# Fitting a nanobody to a DUF1643 domain-containing protein

The nanobody covered the end of a helix on its target, a DUF1643 domain-containing protein, along with the neighbouring loops and a little of one strand. This surface mixed small and hydrophobic side chains with a few charged ones. All structures and binding outcomes described here came from computational prediction, and none was measured.

Target sequence: MVRDRDTDASKGGDASKGGDTEPGRPDLVTRSHVKDGAPSTAVYSPCDGYRYSLTRTWDTGAGRLLYIMLNPSKATEVQNDPTVERCERRARALGFGAFRVTNIFAWRETDPKALRKAPFPTGPDNDAAIAEGLAWADTVIAGWGAHGAHLDRGAQVAALLRASGHEIHHLGLTKDGHPRHPLYIAYAQAPVIWDFSGN

Starting nanobody: QWQLVESGGGLVQAGGSLRLSCTASGFDLSDYTLGWYRQTAGNEREWVAFIINADFITYADSVKGRFTISRDNAKNTVYLQMNSLKPEDTAVYYCAATDLETIERSWGQGTPVTVSS

Here is the predicted structure of the unmutated complex.
């Protein structure tokens, strides 16, 4: 049995965690901030090059919305970028009380063309971060766009999502079947269940 | 005279059914997303169900398969059909309308539901 310590340990020095230590994900870095009254956390690689998840909660009594996007840009637990701002506003407009962003690539990069040049854009812990998000969420929206064709990664994640048995939504599909990125999609656009046909 | 008015609450035995209604006056619900929440004394409001349209409906895990949300924009009304009721469903039920442009939420006054064993 594992016990978490979330007490203010600044006065008591370091507190060791009790219980068994399991093999798990590498030593990832979790950062926390309260943005406009909403507790926020983001999980990064130790090298700071990958952001595996960003979570913000403003109403614990409401549902949790997971986005699976292309890759992180400048948003953190402290600040939004245009994409995450749109994601947060959409989650609030749809009646959710929390959102989490994960990505098909965890590499932090603002330019999709530069993302294509990154040598290891997925990140070694990214599939685990997606799976943790699926278990956390009440509703899931995929929105990685056509750039998800890079390295066949969009198809790999779609197969993971299909195998998971979770109901996945999108905000429209591109003509080649990629779930549209939400940045320019109206808030009134209802999420649509993604039919994983073509077996 | 902007308001949301819930109706249909009451006392019911476990296993029974109730249908809640929420009608808007003074504004048009068609431009809103709609939800039902519930609250027991001393606790925060808990999300129950949410609807944009017939193709996007979500339910809390605790009510899936038992509750059905629907809306009728012509009647400016949102419904919650509650079947197979359990004592833990006892709460004050609130409808909510969320403006898609501003994300502001308007609440009804609530309708009490009591489920006796």
């Amino acid at each position: 049995m594992v016990r978490d310590r979330d007490t203010d340990a600044s006065k008591g020095g370091d507190a060791s965690k009790g219980g068994d230590t399991e093999p798990g994900r590498p030593d990832l870095v979790t950062r926390s901030h309260v943005k406009d009254g909403a507790p926020s956390t983001a999980v990064y690689s130790p090298c700071d090059g990958y952001r595996y998840s960003l979570t913000r909660t403003w109403d614990t009594g409401a549902g949790r919305l997971l986005y699976i996007m292309l890759n992180p840009s400048k948003a953190t637990e402290v600040q939004n970028d245009p994409t995450v701002e749109r994601c947060e506003r959409r989650a609030r407009a749809l009646g959710f009380g929390a959102f989490r962003v994960t990505n098909i690539f965890a590499w932090r990069e603002t330019d999709p063309k530069a993302l294509r040049k990154a040598p290891f854009p997925t990140g070694p812990d990214n599939d685990a971060a997606i799976a943790e998000g699926l278990a956390w969420a009440d509703t899931v929206i995929a929105g990685w766009g056509a750039h998800g064709a890079h390295l066949d990664r969009g198809a790999q994640v779609a197969a993971l999502l299909r195998a998971s048995g979770h109901e996945i939504h999108h905000l429209g599909l591109t003509k080649d079947g990629h779930p549209r990125h939400p940045l320019y999609i109206a808030y009134a656009q209802a999420p649509v269940i993604w039919d994983f046909s073509g077996n | 005279q902007w308001q949301l008015v819930e109706s249909g609450g009451g006392l019911v035995q476990a296993g029974g059914s109730l249908r809640l209604s929420c009608t808007a006056s003074g504004f048009d619900l068609s431009d809103y997303t709609l939800g039902w929440y519930r609250q027991t004394a001393g606790n925060e409001r808990e999300w129950v169900a949410f609807i944009i349209n017939a193709d996007f409906i979500t339910y809390a895990d605790s009510v899936k398969g038992r509750f059905t949300i629907s809306r009728d924009n012509a009647k400016n009304t949102v419904y919650l059909q509650m079947n197979s009721l359990k004592p833990e469903d006892t709460a004050v039920y609130y409808c909510a309308a969320t403006d898609l442009e501003t994300i502001e939420r308007s609440w009804g006054q609530g309708t009490p539901v009591t489920v006796s064993s």

Numbering is sequential along each chain and follows no antibody scheme. The binder's CDR1 and CDR3 met the target helix around R89, R92 and A93, while CDR2 reached from target L94 and F96 across to H169, A190 and P191. The framework lay along the target loop around T60 and G61. Each mutant carried one replacement in the binder and was compared with the current lead, the best design up to that point.

## 1. T to R at position 58

In CDR2, T58 only grazed the target's T139. With arginine there, predicted binding was stronger, and the mutant became the current lead. R58 formed a hydrogen bond to T139, so its longer side chain probably bridged a gap that threonine could not.

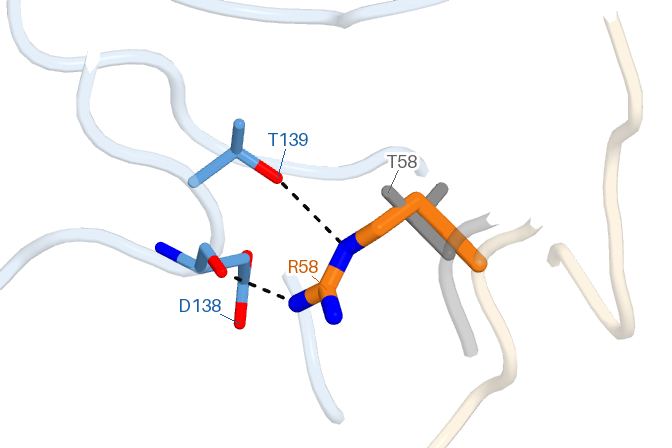
T to R at position 58, with the old side chain in gray, the new one in orange and target D138 and T139 in blue. Dashes in these pictures mark polar contacts in a single prediction; only those that persist from model to model count as bonds in the text.

## 2. I to H at position 103

The CDR3 residue I103 rested against R92 and A93 of the target helix. Histidine was predicted to impair binding severely. No reliable binding mode emerged, perhaps because a polar ring was a poor partner for an alanine methyl group and an arginine's aliphatic stem.

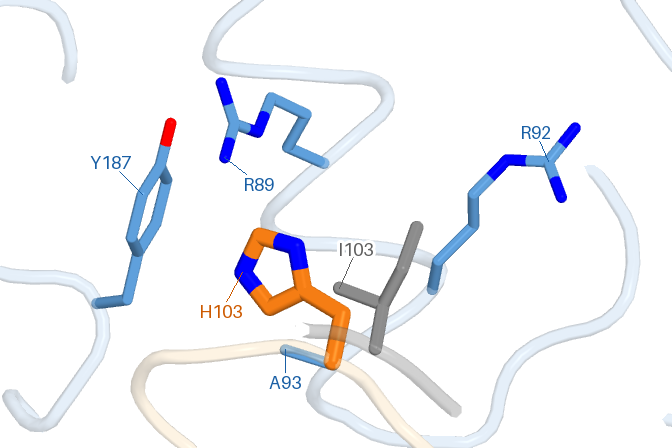
I to H at position 103, beside target R89, R92, A93 and Y187.

## 3. F to V at position 56

The ring of F56, in CDR2, lay against target T139, H169 and P191. The valine mutant ranked far lower. Its placement on the target was uncertain, but valine was presumably too short to span those residues.

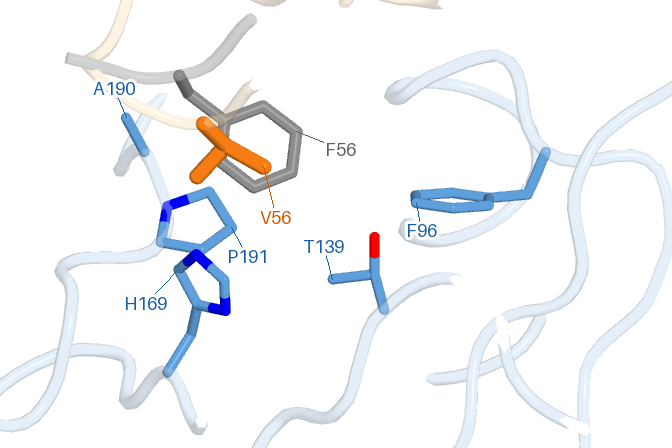
F to V at position 56, among target F96, T139, H169, A190 and P191.

## 4. I to W at position 103

Tryptophan replaced the isoleucine that touched target R92 and A93. Predicted affinity was much lower. The complex could not be modelled with confidence, and the bulky indole may have crowded the helix.

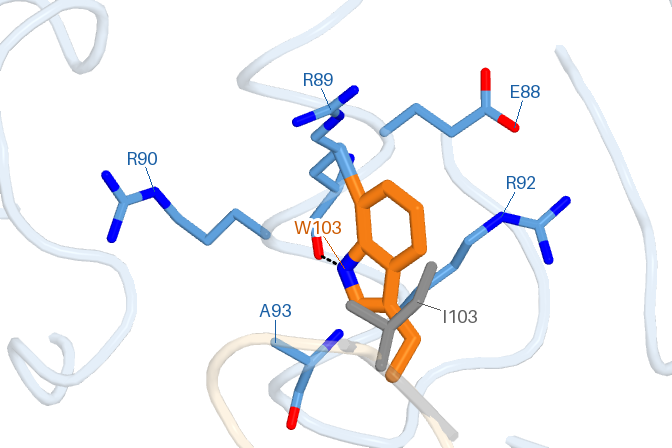
I to W at position 103, with target E88, R89, R90, R92 and A93.

## 5. F to I at position 56

This replacement put isoleucine where F56 met target T139, H169 and P191. It underperformed badly in silico and gave no dependable pose. Hydrophobicity alone seemed insufficient, possibly because a branched chain lacks the ring's flat face.

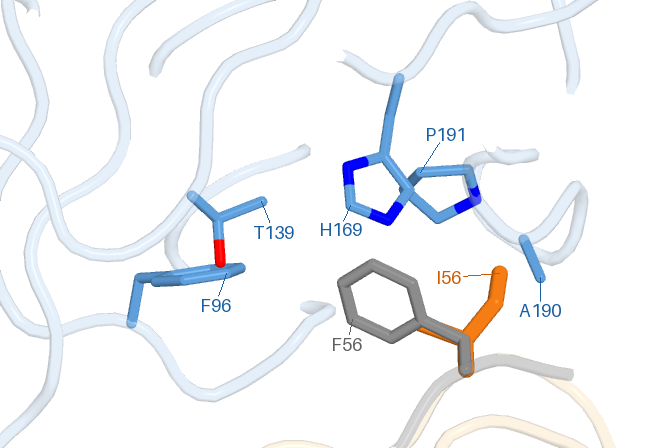
F to I at position 56, laid onto the earlier design's pose near target F96, T139, H169 and P191.

## 6. I to M at position 103

The branched side chain against target R92 and A93 gave way to a linear one. Predicted binding was far weaker, and the nanobody had no well-defined position. Methionine is similar in size and also hydrophobic, which suggested that isoleucine's shape and stiffness mattered.

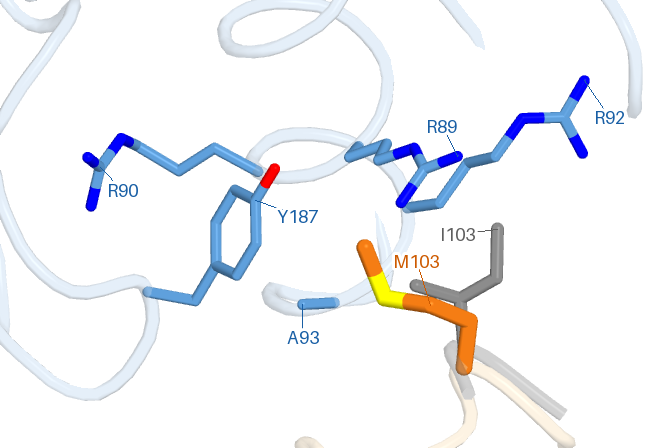
I to M at position 103, near target R89, R90, R92, A93 and Y187.

## 7. F to Y at position 56

Tyrosine added a hydroxyl to the ring that contacted target T139, H169 and P191. This mutant ranked far below the current lead. There was no trustworthy structure to inspect, but the hydroxyl may have lacked either room or a hydrogen-bonding partner.

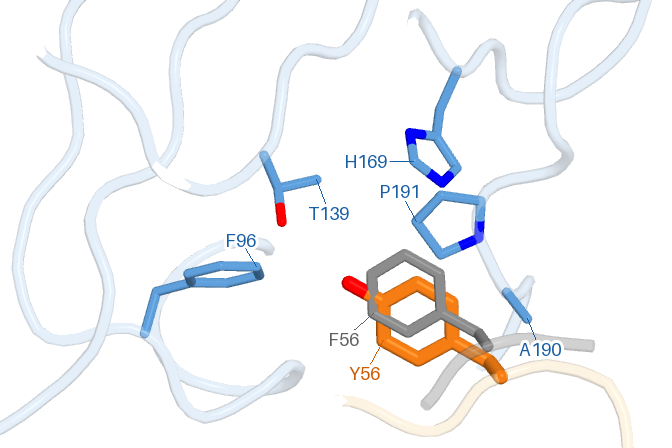
F to Y at position 56, with target F96, T139, H169, A190 and P191.

## 8. R to E at position 105

In the current lead, R105 of CDR3 formed a salt bridge with target D59. Reversing its charge was predicted to impair binding greatly, and left the arrangement of the complex in doubt. Glutamate could not make that bridge and probably repelled the aspartate as well.

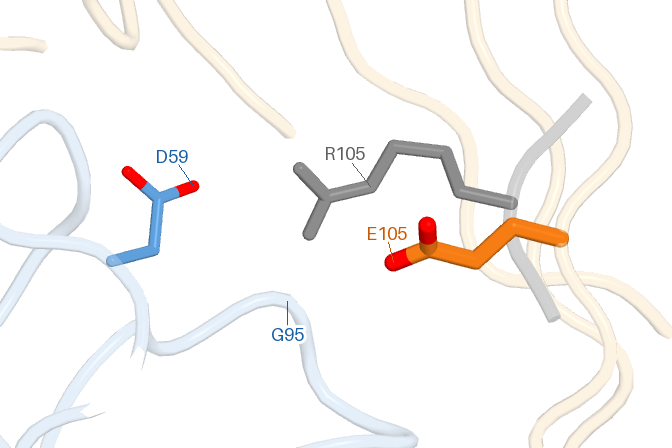
R to E at position 105, beside target D59 and G95.

## 9. D to S at position 28

D28, in CDR1, made no lasting contact with the target. Predicted affinity was essentially unchanged with serine, and the replacement was not kept. S28 found no consistent partner either. The bridge from binder R105 to target D59 disappeared at no evident cost, hinting that repulsion had been the larger problem for glutamate at position 105.

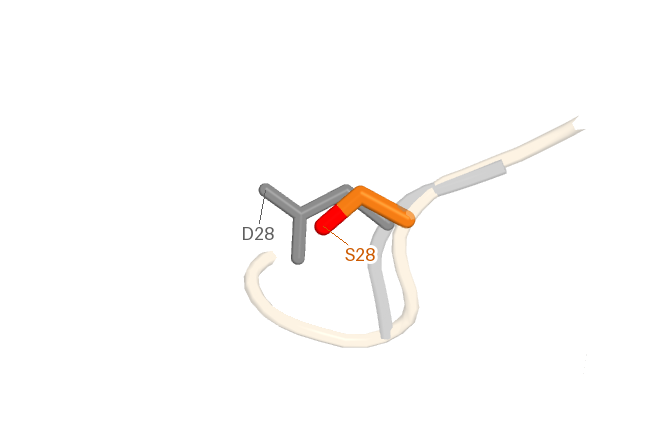
D to S at position 28, with no target residue close enough to be drawn.

## 10. N to D at position 53

The CDR2 residue N53 just brushed target A190. Aspartate made predicted binding much weaker and yielded no convincing complex. So light a contact did not explain the loss, although placing a charge beside a nonpolar patch may have been costly.

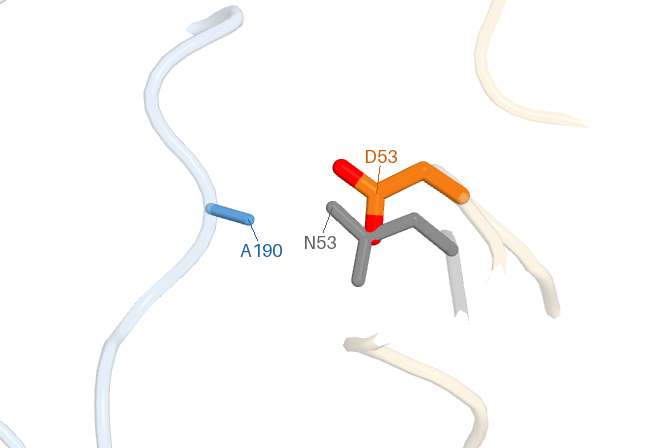
N to D at position 53, next to target A190.

## 11. I to G at position 103

Glycine removed the side chain that leaned on target R92 and A93. The mutant ranked much lower and could not be placed reliably. Lost packing and a floppier CDR3 were both plausible causes.

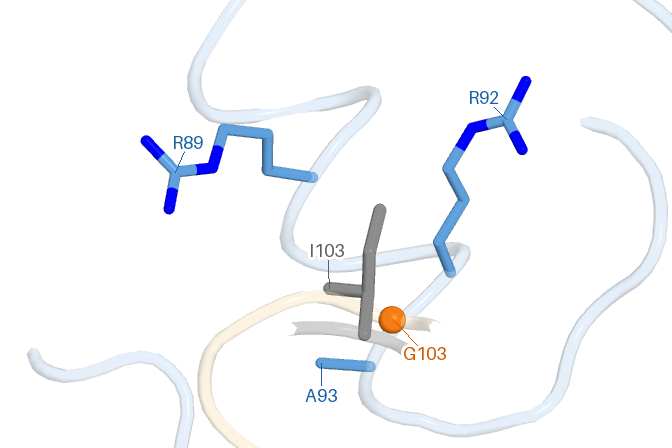
I to G at position 103, with target R89, R92 and A93.

## 12. F to S at position 56

A small polar residue replaced the ring lying on target T139, H169 and P191. Predicted affinity was far lower. The binding geometry was unresolved, but serine would probably have left most of that patch uncovered.

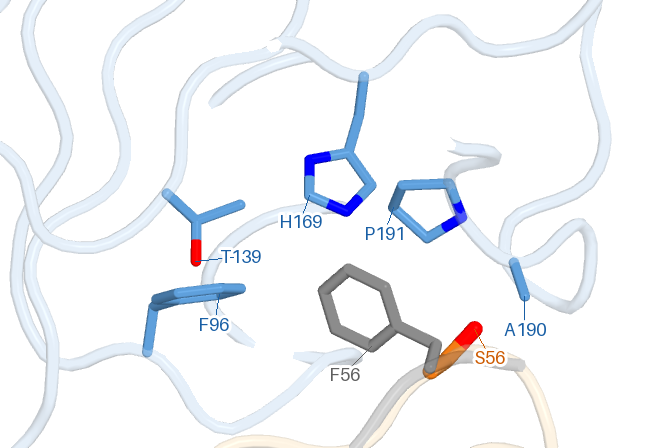
F to S at position 56, superimposed on the earlier design's pose near target F96, T139, H169 and P191.

## 13. I to L at position 52

I52, in CDR2, sat against target L94 and A190. The leucine mutant outperformed the current lead in silico by a wide margin and took its place, carrying R58 along. L52 kept both contacts and also reached target A188, while the bridge from binder R105 to target D59 was lost. Moving the branch point one carbon outward probably gave a closer fit between the target's helix and loop.

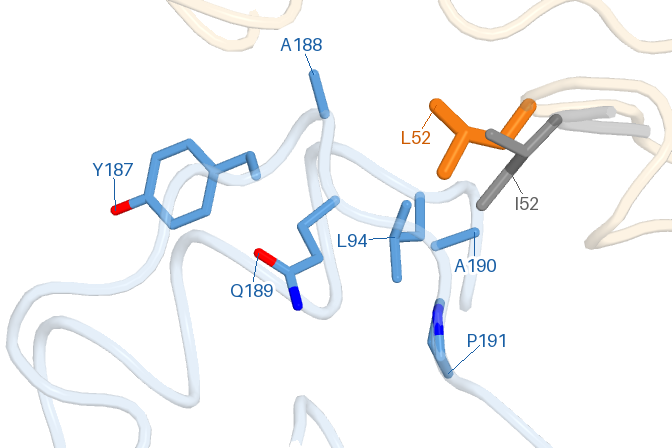
I to L at position 52, facing target L94 and the loop from Y187 to P191.

## 14. F to I at position 56

With L52 in place, binder F56 touched target F96 as well as T139, H169 and P191. Isoleucine was again predicted to impair binding severely, with no credible pose. The better fit nearby apparently could not make up for losing the ring.

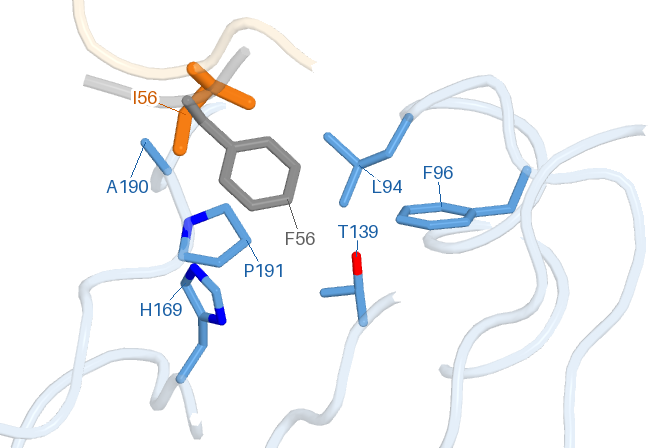
F to I at position 56, among target L94, F96, T139, H169, A190 and P191.

## 15. T to M at position 33

T33, in CDR1, hydrogen-bonded to the backbone of target A93 and touched L94. Predicted binding was far weaker with methionine. M33 still met L94 but made no hydrogen bond. Binder L52 also lost contact with target L94 and A188, and binder L100 with target Y187, suggesting that the longer side chain disturbed the surrounding fit.

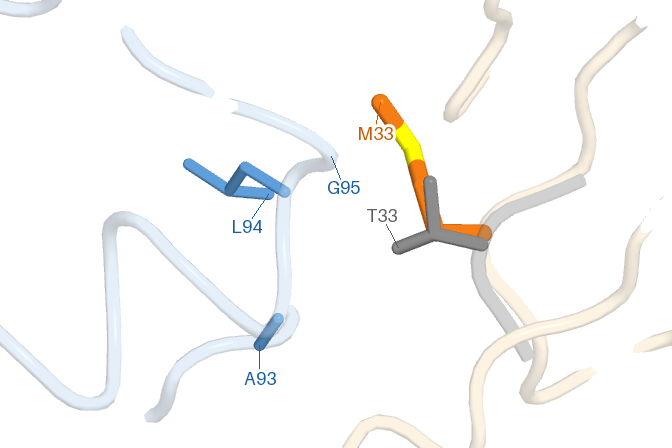
T to M at position 33, beside target A93, L94 and G95.

## 16. T to V at position 33

Valine has nearly threonine's shape, with a methyl in place of the hydroxyl available to bond with target A93. This mutant ranked lower, though the drop was smaller than with methionine. V33 retained the contact with target L94 but lost the hydrogen bond, and binder L52 no longer reached target A188. The hydroxyl itself therefore seemed to contribute.

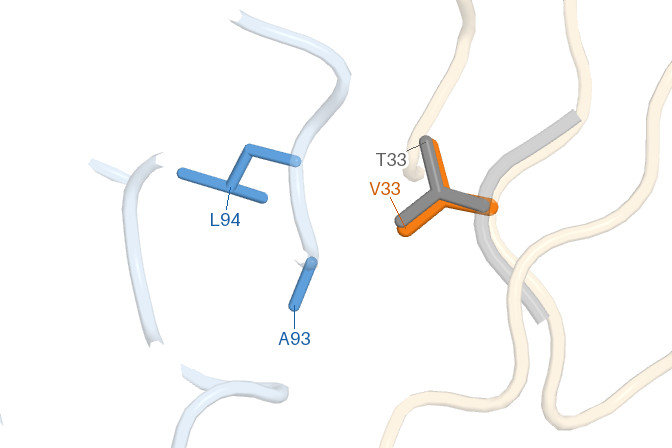
T to V at position 33, with target A93 and L94.

## 17. T to I at position 98

T98, in CDR3, lay against target A93. Isoleucine was predicted to improve binding, and it joined L52 and R58 in the current lead. I98 touched the same alanine, whose methyl group probably suited a fully nonpolar neighbour.

Contacts also shifted elsewhere, so the cause may not have been purely local. Binder Y37 gained a hydrogen bond to target D59, and binder R105 regained its salt bridge there. Binder R58 traded its hydrogen bond to target T139 for contact with target F96, while binder F50 drew away from target L94 and F96.

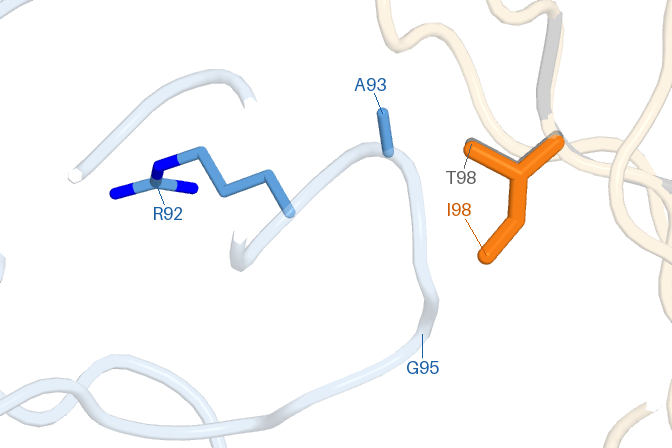
T to I at position 98, near target R92, A93 and G95.

## 18. F to M at position 56

Binder F56 now contacted target F96, T139, H169, A190 and P191. Predicted affinity was much lower with methionine. M56 kept F96 and P191 and picked up target L94, but lost the others. Binder R58 gained a hydrogen bond to the backbone of target A62. Meanwhile, binder W47 lost its backbone hydrogen bond to target G61 and its contact with G63, and binder R105 parted from target D59. The flexible chain seemed unable to fill the ring's space, unsettling distant contacts too.

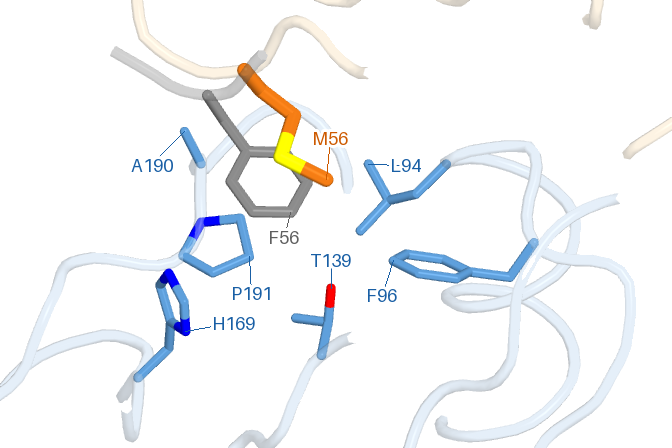
F to M at position 56, with target L94, F96, T139, H169, A190 and P191.

## The resulting design and what the target favored

The best design combined T to R at position 58, I to L at position 52 and T to I at position 98. It ranked far higher than the starting nanobody, and its interface was predicted with confidence.

Final nanobody: QWQLVESGGGLVQAGGSLRLSCTASGFDLSDYTLGWYRQTAGNEREWVAFILNADFIRYADSVKGRFTISRDNAKNTVYLQMNSLKPEDTAVYYCAAIDLETIERSWGQGTPVTVSS

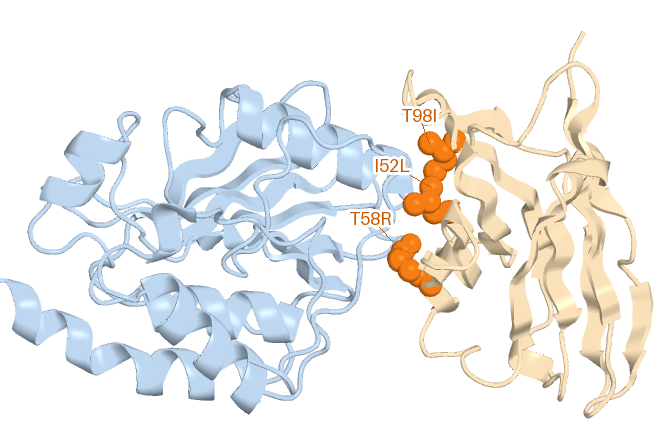
The whole final complex, with the target in pale blue, the binder in pale orange and the side chains that differ from the start as orange spheres.

The predictions favored closely fitted nonpolar side chains on the target helix and the patch beside it. In CDR2, that meant leucine at position 52 against target L94, A188 and A190, and phenylalanine at position 56 among target F96, T139, H169 and P191. In CDR3, it meant isoleucines at positions 98 and 103 over target A93.

Among polar residues, they favored threonine at binder position 33 to bond with the helix backbone, arginine at position 58, and arginine over glutamate at position 105 near target D59. Framework residues Y37, E44 and W47 hydrogen-bonded to target D59, T60 and G61 respectively, although their importance was not tested.

The predictions argued against acidic residues at binder positions 53 and 105, and against giving up the hydroxyl at position 33. They also disfavored every alternative tried at positions 56 and 103, where even conservative replacements ranked far lower and exact shape appeared to matter alongside hydrophobicity.